Sequence variants of a minibinder against a stress-response A/B barrel domain-containing protein

The target was a stress-response A/B barrel domain-containing protein from Micrococcales.

Target sequence: MIAHVAVFTFGPEMTEERTEALAVELRAMALRIPSIKRYTAGPNLRMRPGGADFGVVAVLEDQAGIDAYLDSPDHVDLVTTSIAPFLVQRQAVQVELPDDWAPLWEG

Starting binder sequence: RTMAEIIRGLSPEQRERALELAAAELDEDARRPGGSRRRARREKLILARQMRQIPPAEDAGREDPEEAARELARLLRMLD

Structure prediction before any mutation:
């Protein structure tokens, strides 16, 4: 499985209200995209100084799953209305999630 | 600068020119090794929608459409 991780930096028109709405809309969108196995999105919690403003973590099976997510009409629409107008910077990475990925500690 | 800030500075006539130039740049990038025509089509769709949805600023006309097109293409490529 693959983790797709994206981080975003926004301009000043990306208010706290818009950022919260984006997180809600992205999570709702994810429920409509069958290739997405797990999904979360939200503002940087600012536990450490610096860094981006907003993050997305999506878990998908493979390349076809990533393409189905990123090219989905639902995703394109949301990007068009709520991300692209306010974007200053974005970075993304896809990392492998091993088959035995489990908690390191008994919890 | 954000896409919205750039687009607000373009008059309606300048938007047509900037869209043509940005689309051509995105198409050229798609023809390079590692490029994708599917990605370029998505980028052009996003840009066209932005041009329609963002109203011009009171001082629209302040932007250079050639520079705007280069910046818009750069920002769109970040979305992939």

All structures were computed, and every statement about binding rests on a prediction for the modelled interface rather than on a measurement.

1. M78L/D80P greatly improved predicted binding over the starting design. Both edits lay at the binder's C-terminal end. Leu78, in helix 4, lay against target Gln89 and made a backbone hydrogen bond to target Arg90, as methionine had. The terminal Asp80 had offered only a backbone hydrogen bond to Arg90, whereas Pro80 rested against target His75, Val79 and Arg90. A rigid, nonpolar ring plausibly suited this surface better than a carboxylate, although the two edits were not separated. The gain came despite the loss of salt bridges from binder Arg38 and Arg49 to target Asp71 and Asp77, respectively, and of the contact between binder Leu79 and target Leu87. This variant became the parent sequence.

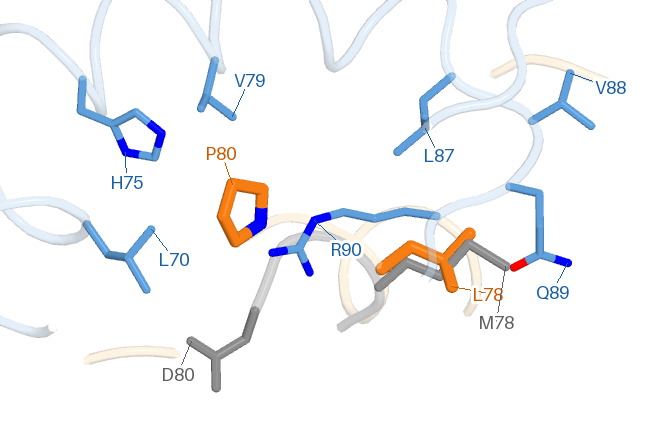
M78L/D80P near target His75, Val79, Gln89 and Arg90, with old side chains in gray, new ones in orange and target residues in blue. Here and below, any dashes link polar atoms that lie close in one sampled model; the text counts only contacts that most of the models share.

2. R8K/P80E was predicted to diminish binding sharply. In binder helix 1, Lys8 preserved the salt bridge that arginine had made with target Glu13. Glu80, however, gave up the proline's contacts with target His75 and Val79 and only grazed Arg90, while binder Leu79 lost target Ala84. The salt bridges of binder Arg38 and Arg49 returned without rescuing the variant. Loss of nonpolar packing at the terminus was the likelier cause, and the parent sequence was retained.

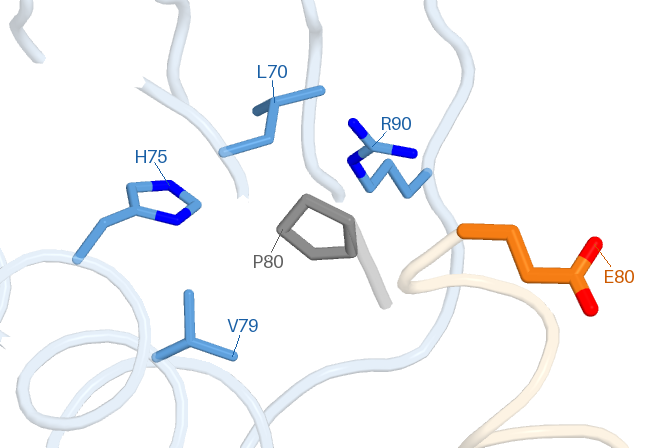
P80E with target Leu70, His75, Val79 and Arg90.

3. With R8Y, predicted binding was reduced. Binder Arg8 had formed a salt bridge with Glu13 in a target loop, but tyrosine found no stable partner. This single edit suggested that the position needed a positive charge able to reach the glutamate. It was not kept.

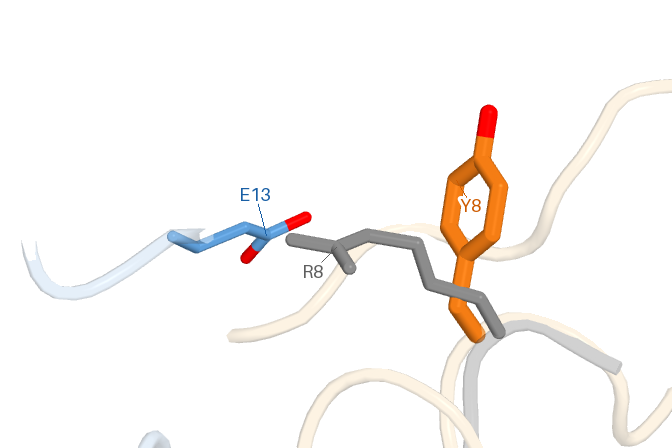
R8Y beside target Glu13.

4. E5D/L78Y strongly reduced predicted binding. Binder Glu5 had only brushed target Pro12, and aspartate made no lasting contact. Tyr78 left target Gln89 and the backbone hydrogen bond to Arg90, settling instead against target His4 and Leu70. In the altered pose, binder Thr2 and Met3 gained contacts with target Leu87, but binder Leu79 lost Val79 and Ala84, and binder Pro80 lost His75. The aromatic ring may have been too bulky for the leucine's site. Both edits were discarded.

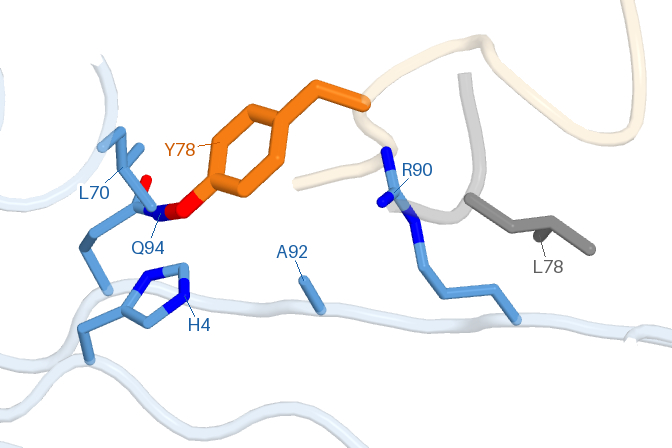
L78Y with target His4, Leu70 and Arg90, the old binder laid onto the new pose.

5. A23N/E43R/Q53E was predicted to boost binding. Position 23 lay in binder helix 2 and positions 43 and 53 in helix 3, and none made steady contact with the target before or after editing. Elsewhere, binder Leu78 gained target Leu87, and binder Pro80 exchanged target Val79 for Leu70. An indirect effect on the seating of the C-terminal end was possible, but the contacts did not show which edit mattered or how. All three entered the parent sequence.

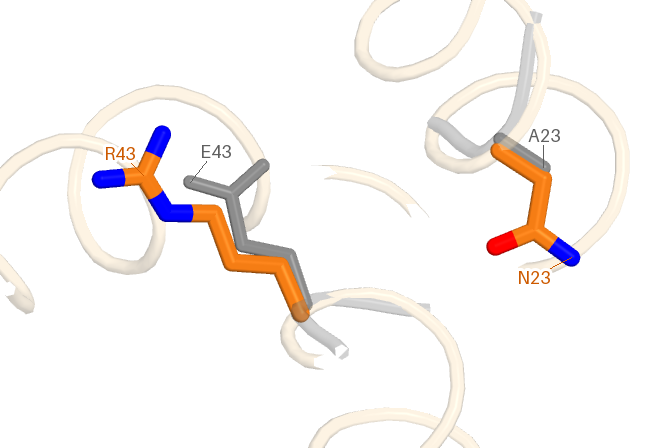
A23N and E43R, with no target residue close enough to be drawn.

6. For E25R/L79I/P80A, predicted binding fell steeply. Binder position 25, in helix 2, had no steady partner with either side chain, and Ile79 kept the leucine's contacts with target Val79 and Ala84. The clear difference was at binder position 80, where alanine lost the proline's packing against target Leu70 and Arg90. As in variant 2, removal of the ring accompanied a large decline, which implicated proline without isolating it. The parent sequence stood.

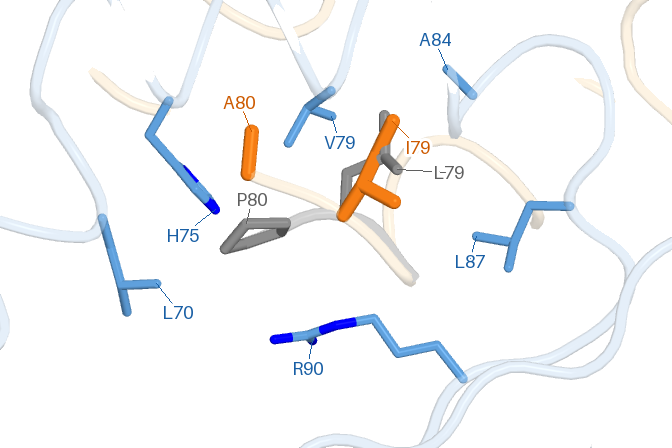
L79I/P80A with target Leu70, Val79, Ala84 and Arg90.

7. E5D/R49K left predicted binding essentially unchanged. Lys49, in binder helix 3, lay against target Thr80 as arginine had, presumably through its similar aliphatic stem. Binder Asp5 came near the like-charged target Glu13 at no evident net cost. Its tolerance here pointed to L78Y as the more damaging edit in variant 4. Neither edit was adopted.

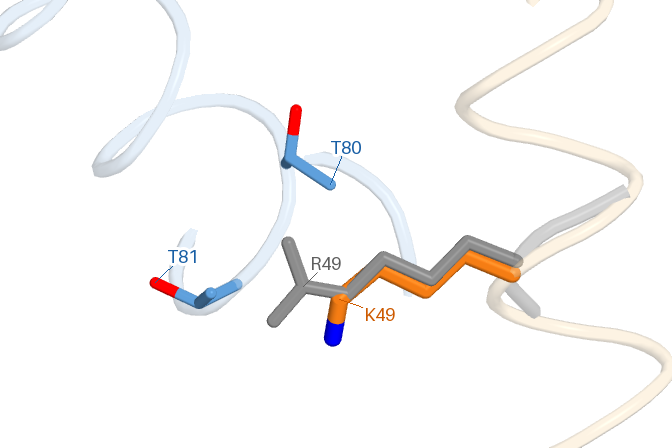
R49K beside target Thr80 and Thr81.

8. A73V made no appreciable difference to predicted binding. Neither alanine nor valine at this position in binder helix 4 held a contact with the target. The salt bridge between binder Arg49 and target Asp77 reappeared, again with no apparent benefit. Ala73 was retained.

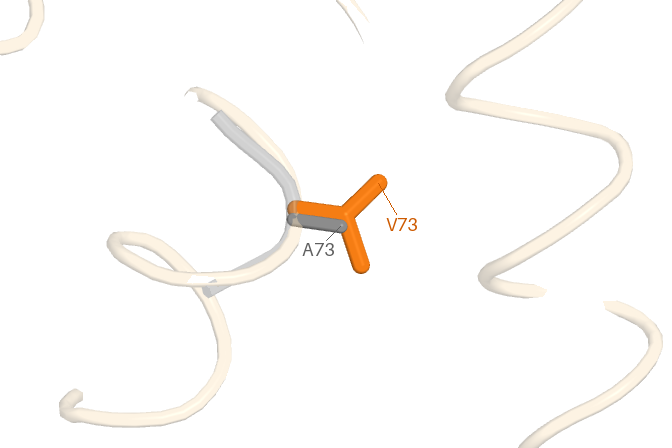
A73V, with no target residue close enough to be drawn.

9. With R49Y, predicted binding was improved. Binder Tyr49 leaned on Thr80 in a target helix, as arginine had, so the gain did not come from a new partner. A flat, comparatively rigid ring may have covered the threonine better than a flexible charged chain. The edit was carried into the parent sequence.

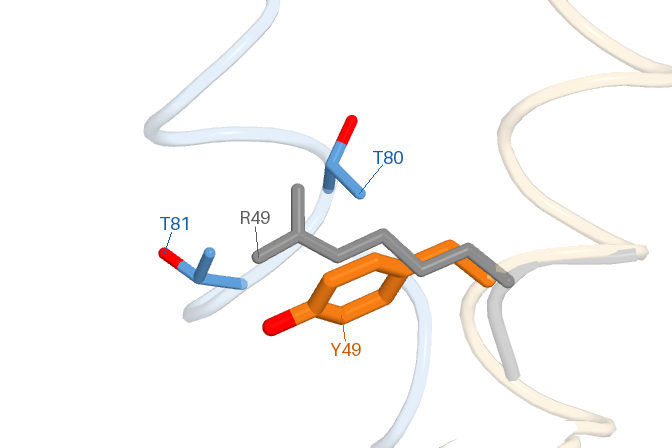
R49Y beside target Thr80 and Thr81.

10. Predicted binding was unchanged by Y49H. Binder His49 maintained the contact with target Thr80. That a smaller, more polar ring served about as well suggested that the flat shape mattered more than tyrosine's size or hydroxyl group. Tyr49 remained in place.

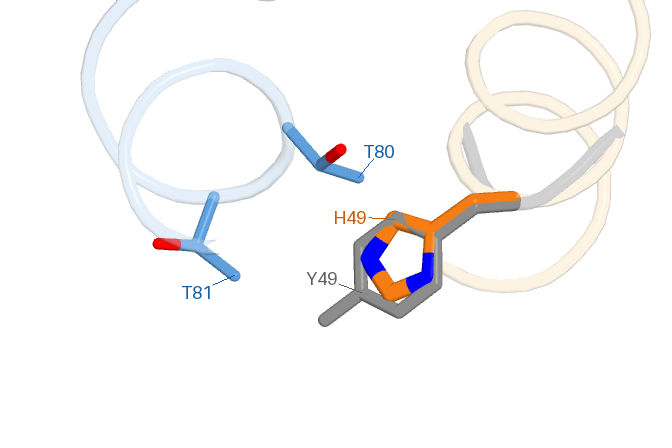
Y49H beside target Thr80 and Thr81.

11. L78R was predicted to diminish binding greatly. Binder Leu78 had nestled against target Leu87 and Gln89 while its backbone bonded to Arg90. Arginine replaced these interactions with a hydrogen bond to the backbone of target Val88. Binder Leu75 also lost Val88, and binder Pro80 lost target Leu70. A long, charged side chain appeared to fit poorly in this partly nonpolar site near target Arg90, unsettling its neighbours as well. The edit was not kept.

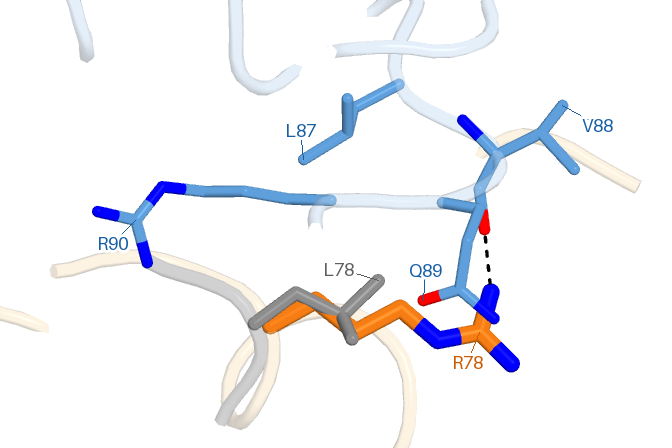
L78R with target Leu87, Val88, Gln89 and Arg90.

12. With L78I, predicted binding stayed about the same. Binder Ile78 reproduced the leucine's contacts with target Leu87 and Gln89 and its backbone hydrogen bond to Arg90. Binder Pro80 moved from target Leu70 to Phe8, His75 and Val79. The site thus seemed to accept either branched aliphatic side chain, and the proline could rest on more than one nearby surface. The parent sequence kept Leu78.

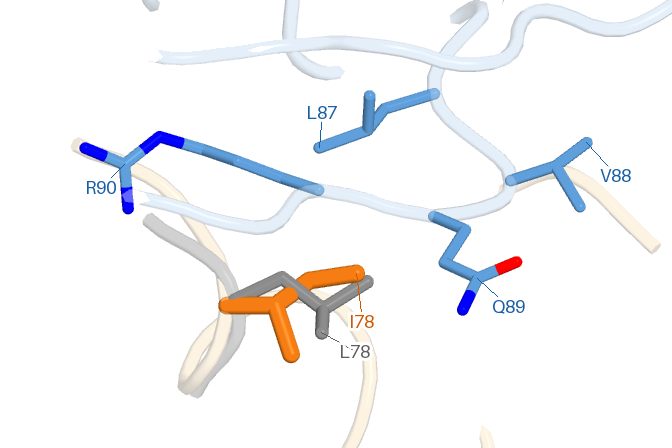
L78I with target Leu87, Val88, Gln89 and Arg90.

13. R42Q/R74F caused a large reduction in predicted binding. Arg42, in binder helix 3, had lain along target Asp71 and Val76 and formed a salt bridge with Asp71. The shorter, neutral glutamine only skimmed target Leu70 and His75. In binder helix 4, Arg74 had had a marginal contact with target Val88, and phenylalanine had no steady one. Binder Met3 also lost target Ala84. Removal of Arg42, which supplied both charge pairing and packing, was the more plausible cause, though it was not tested alone. Both arginines were retained.

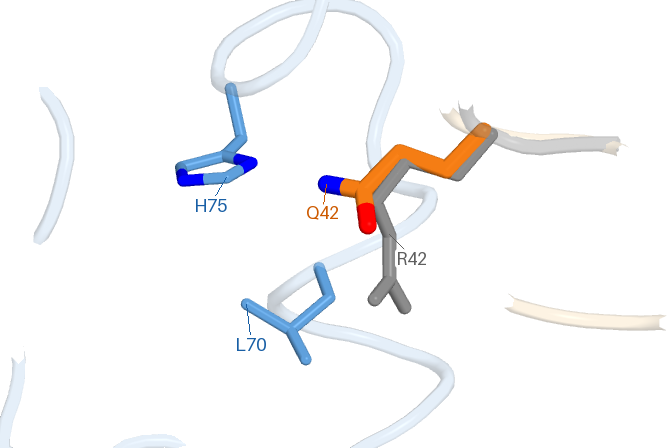
R42Q with target Leu70 and His75, the old binder laid onto the new pose.

14. I46V/L78A reduced predicted binding. Val46, in binder helix 3, still met target Thr80 as isoleucine had. Binder Ala78 kept the backbone hydrogen bond to target Arg90 but no longer reached Leu87 or Gln89, and binder Pro80 shifted from target Leu70 to His75 and Val79. The backbone bond alone therefore seemed insufficient, although the smaller residue at position 46 might also have contributed. The variant was set aside.

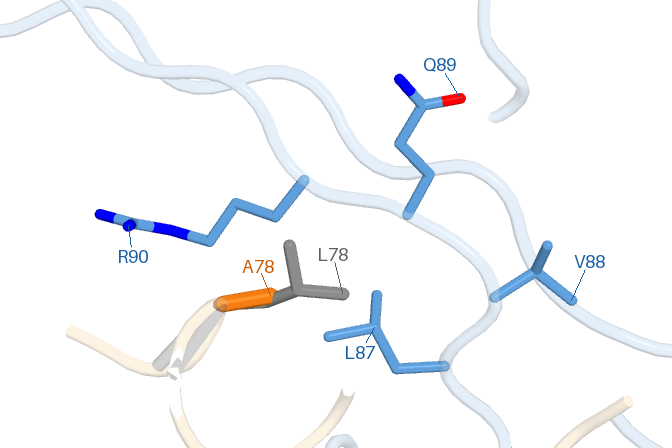
L78A with target Leu87, Val88, Gln89 and Arg90.

15. Under T2K/E5Q, predicted binding was greatly reduced. Thr2, in the binder's N-terminal loop, had hydrogen-bonded to the backbone of target Pro85 and rested on Phe86, whereas binder Glu5 had been peripheral. The variant could not be placed on the target with confidence, so its contacts could not be interpreted. Because position 5 had tolerated aspartate, the replacement of a compact threonine with a long, charged lysine was the stronger suspect. Neither edit was kept.

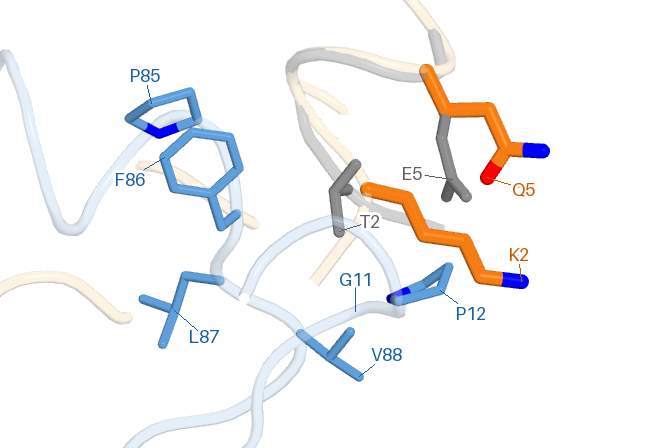
T2K/E5Q with target Pro12, Pro85 and Phe86, the variant laid onto the earlier design's pose.

16. E5S/Y49F had little effect on predicted binding. Binder Phe49 covered target Thr80 and reached Thr81, consistent with the tyrosine hydroxyl being dispensable. Binder Ser5 lay at the edge of target Glu13. Nearby, binder Thr2 traded its hydrogen bond to the backbone of target Pro85 for one to Glu13, and binder Met3 gained Pro85. The N-terminal end apparently had an alternative, comparable arrangement. The parent sequence was left as it was.

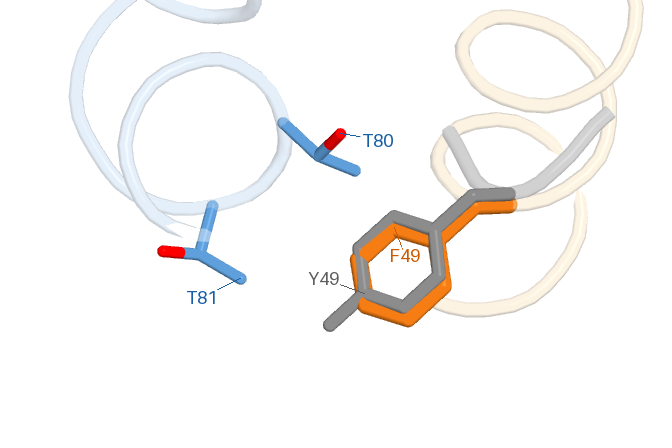
Y49F beside target Thr80 and Thr81.

17. T2G was predicted to diminish binding. Without a side chain, binder position 2 lost its hydrogen bond to target Pro85 and its packing on Phe86, and only brushed Pro85, Leu87 and Val88. A new backbone hydrogen bond between binder Met3 and target Pro85 did not compensate. This single edit supported a role for the threonine side chain, though glycine's flexibility may also have been costly. Thr2 was retained.

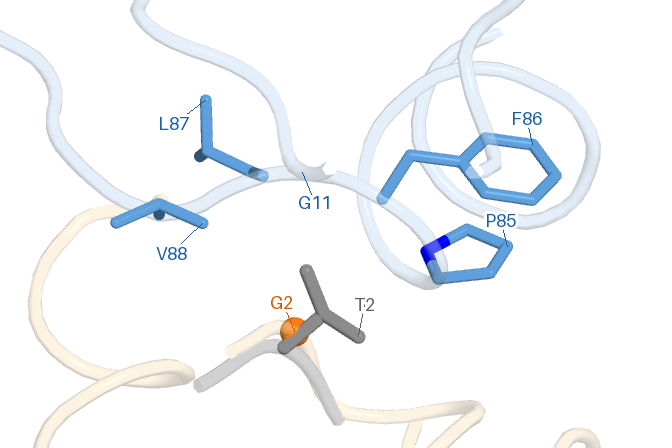
T2G with target Pro85, Phe86, Leu87 and Val88.

18. With L78K, predicted binding dropped sharply. Binder Lys78 only grazed target Gln89 and Arg90, losing the leucine's packing and backbone hydrogen bond. As with arginine at this position, binder Leu75 lost target Val88 and binder Pro80 lost target Leu70. Binder Arg42 also ceased to pack against target Asp71. The result reinforced the inference that a long, positively charged side chain was unsuitable here, and the edit was discarded.

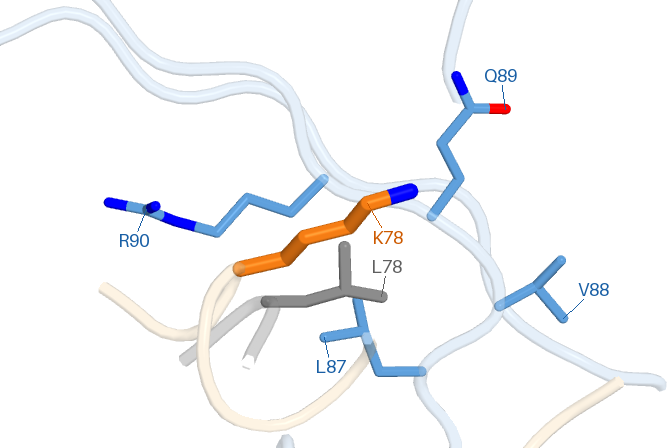
L78K with target Leu87, Val88, Gln89 and Arg90.

The best design overall was variant 9, which carried A23N/E43R/R49Y/Q53E/M78L/D80P. Its interface was modelled with confidence, and its predicted binding was greatly improved over the start.

Final binder sequence: RTMAEIIRGLSPEQRERALELANAELDEDARRPGGSRRRARRRKLILAYQMREIPPAEDAGREDPEEAARELARLLRLLP

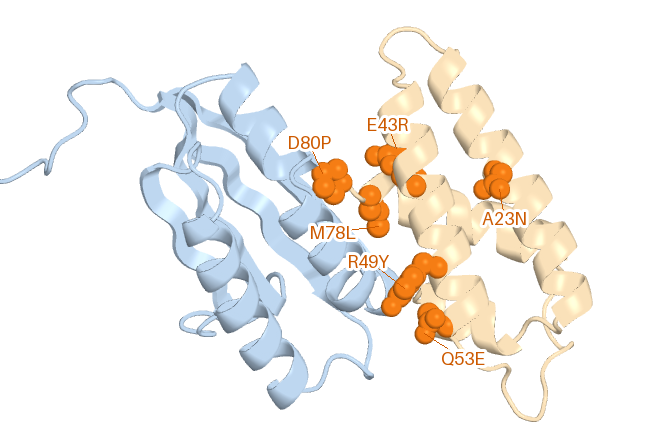
The whole final complex, with the target in pale blue, the binder in pale orange and side chains that differ from the start as orange spheres.

At the binder's C-terminal end, the predictions favored compact nonpolar side chains. Position 78 did best with leucine or isoleucine against target Leu87 and Gln89, together with a backbone hydrogen bond to Arg90. It was flanked by binder Leu75 on target Val88, Leu79 on target Val79 and Ala84, and Pro80 on target Leu70 and Arg90. Arginine and lysine at position 78 were strongly disfavored. Variants with tyrosine or alanine there, or without Pro80, also fared poorly, although they carried other edits.

In binder helix 3, the predictions favored an aromatic ring at position 49 over target Thr80, with tyrosine, histidine and phenylalanine performing similarly. Binder Ile46 and Gln50 also engaged Thr80. Binder Arg42, paired with target Asp71, appeared worth preserving, whereas the salt bridges of binder Arg38 and Arg49 seemed expendable.

At the N-terminal end, the predictions favored binder Thr2 against target Pro85 and Phe86, supported by Met3 on target Ala84 and a backbone hydrogen bond from Ala4 to Pro85, along with a positive charge at position 8 facing target Glu13. They argued against glycine, and probably lysine, at position 2, and against tyrosine at position 8.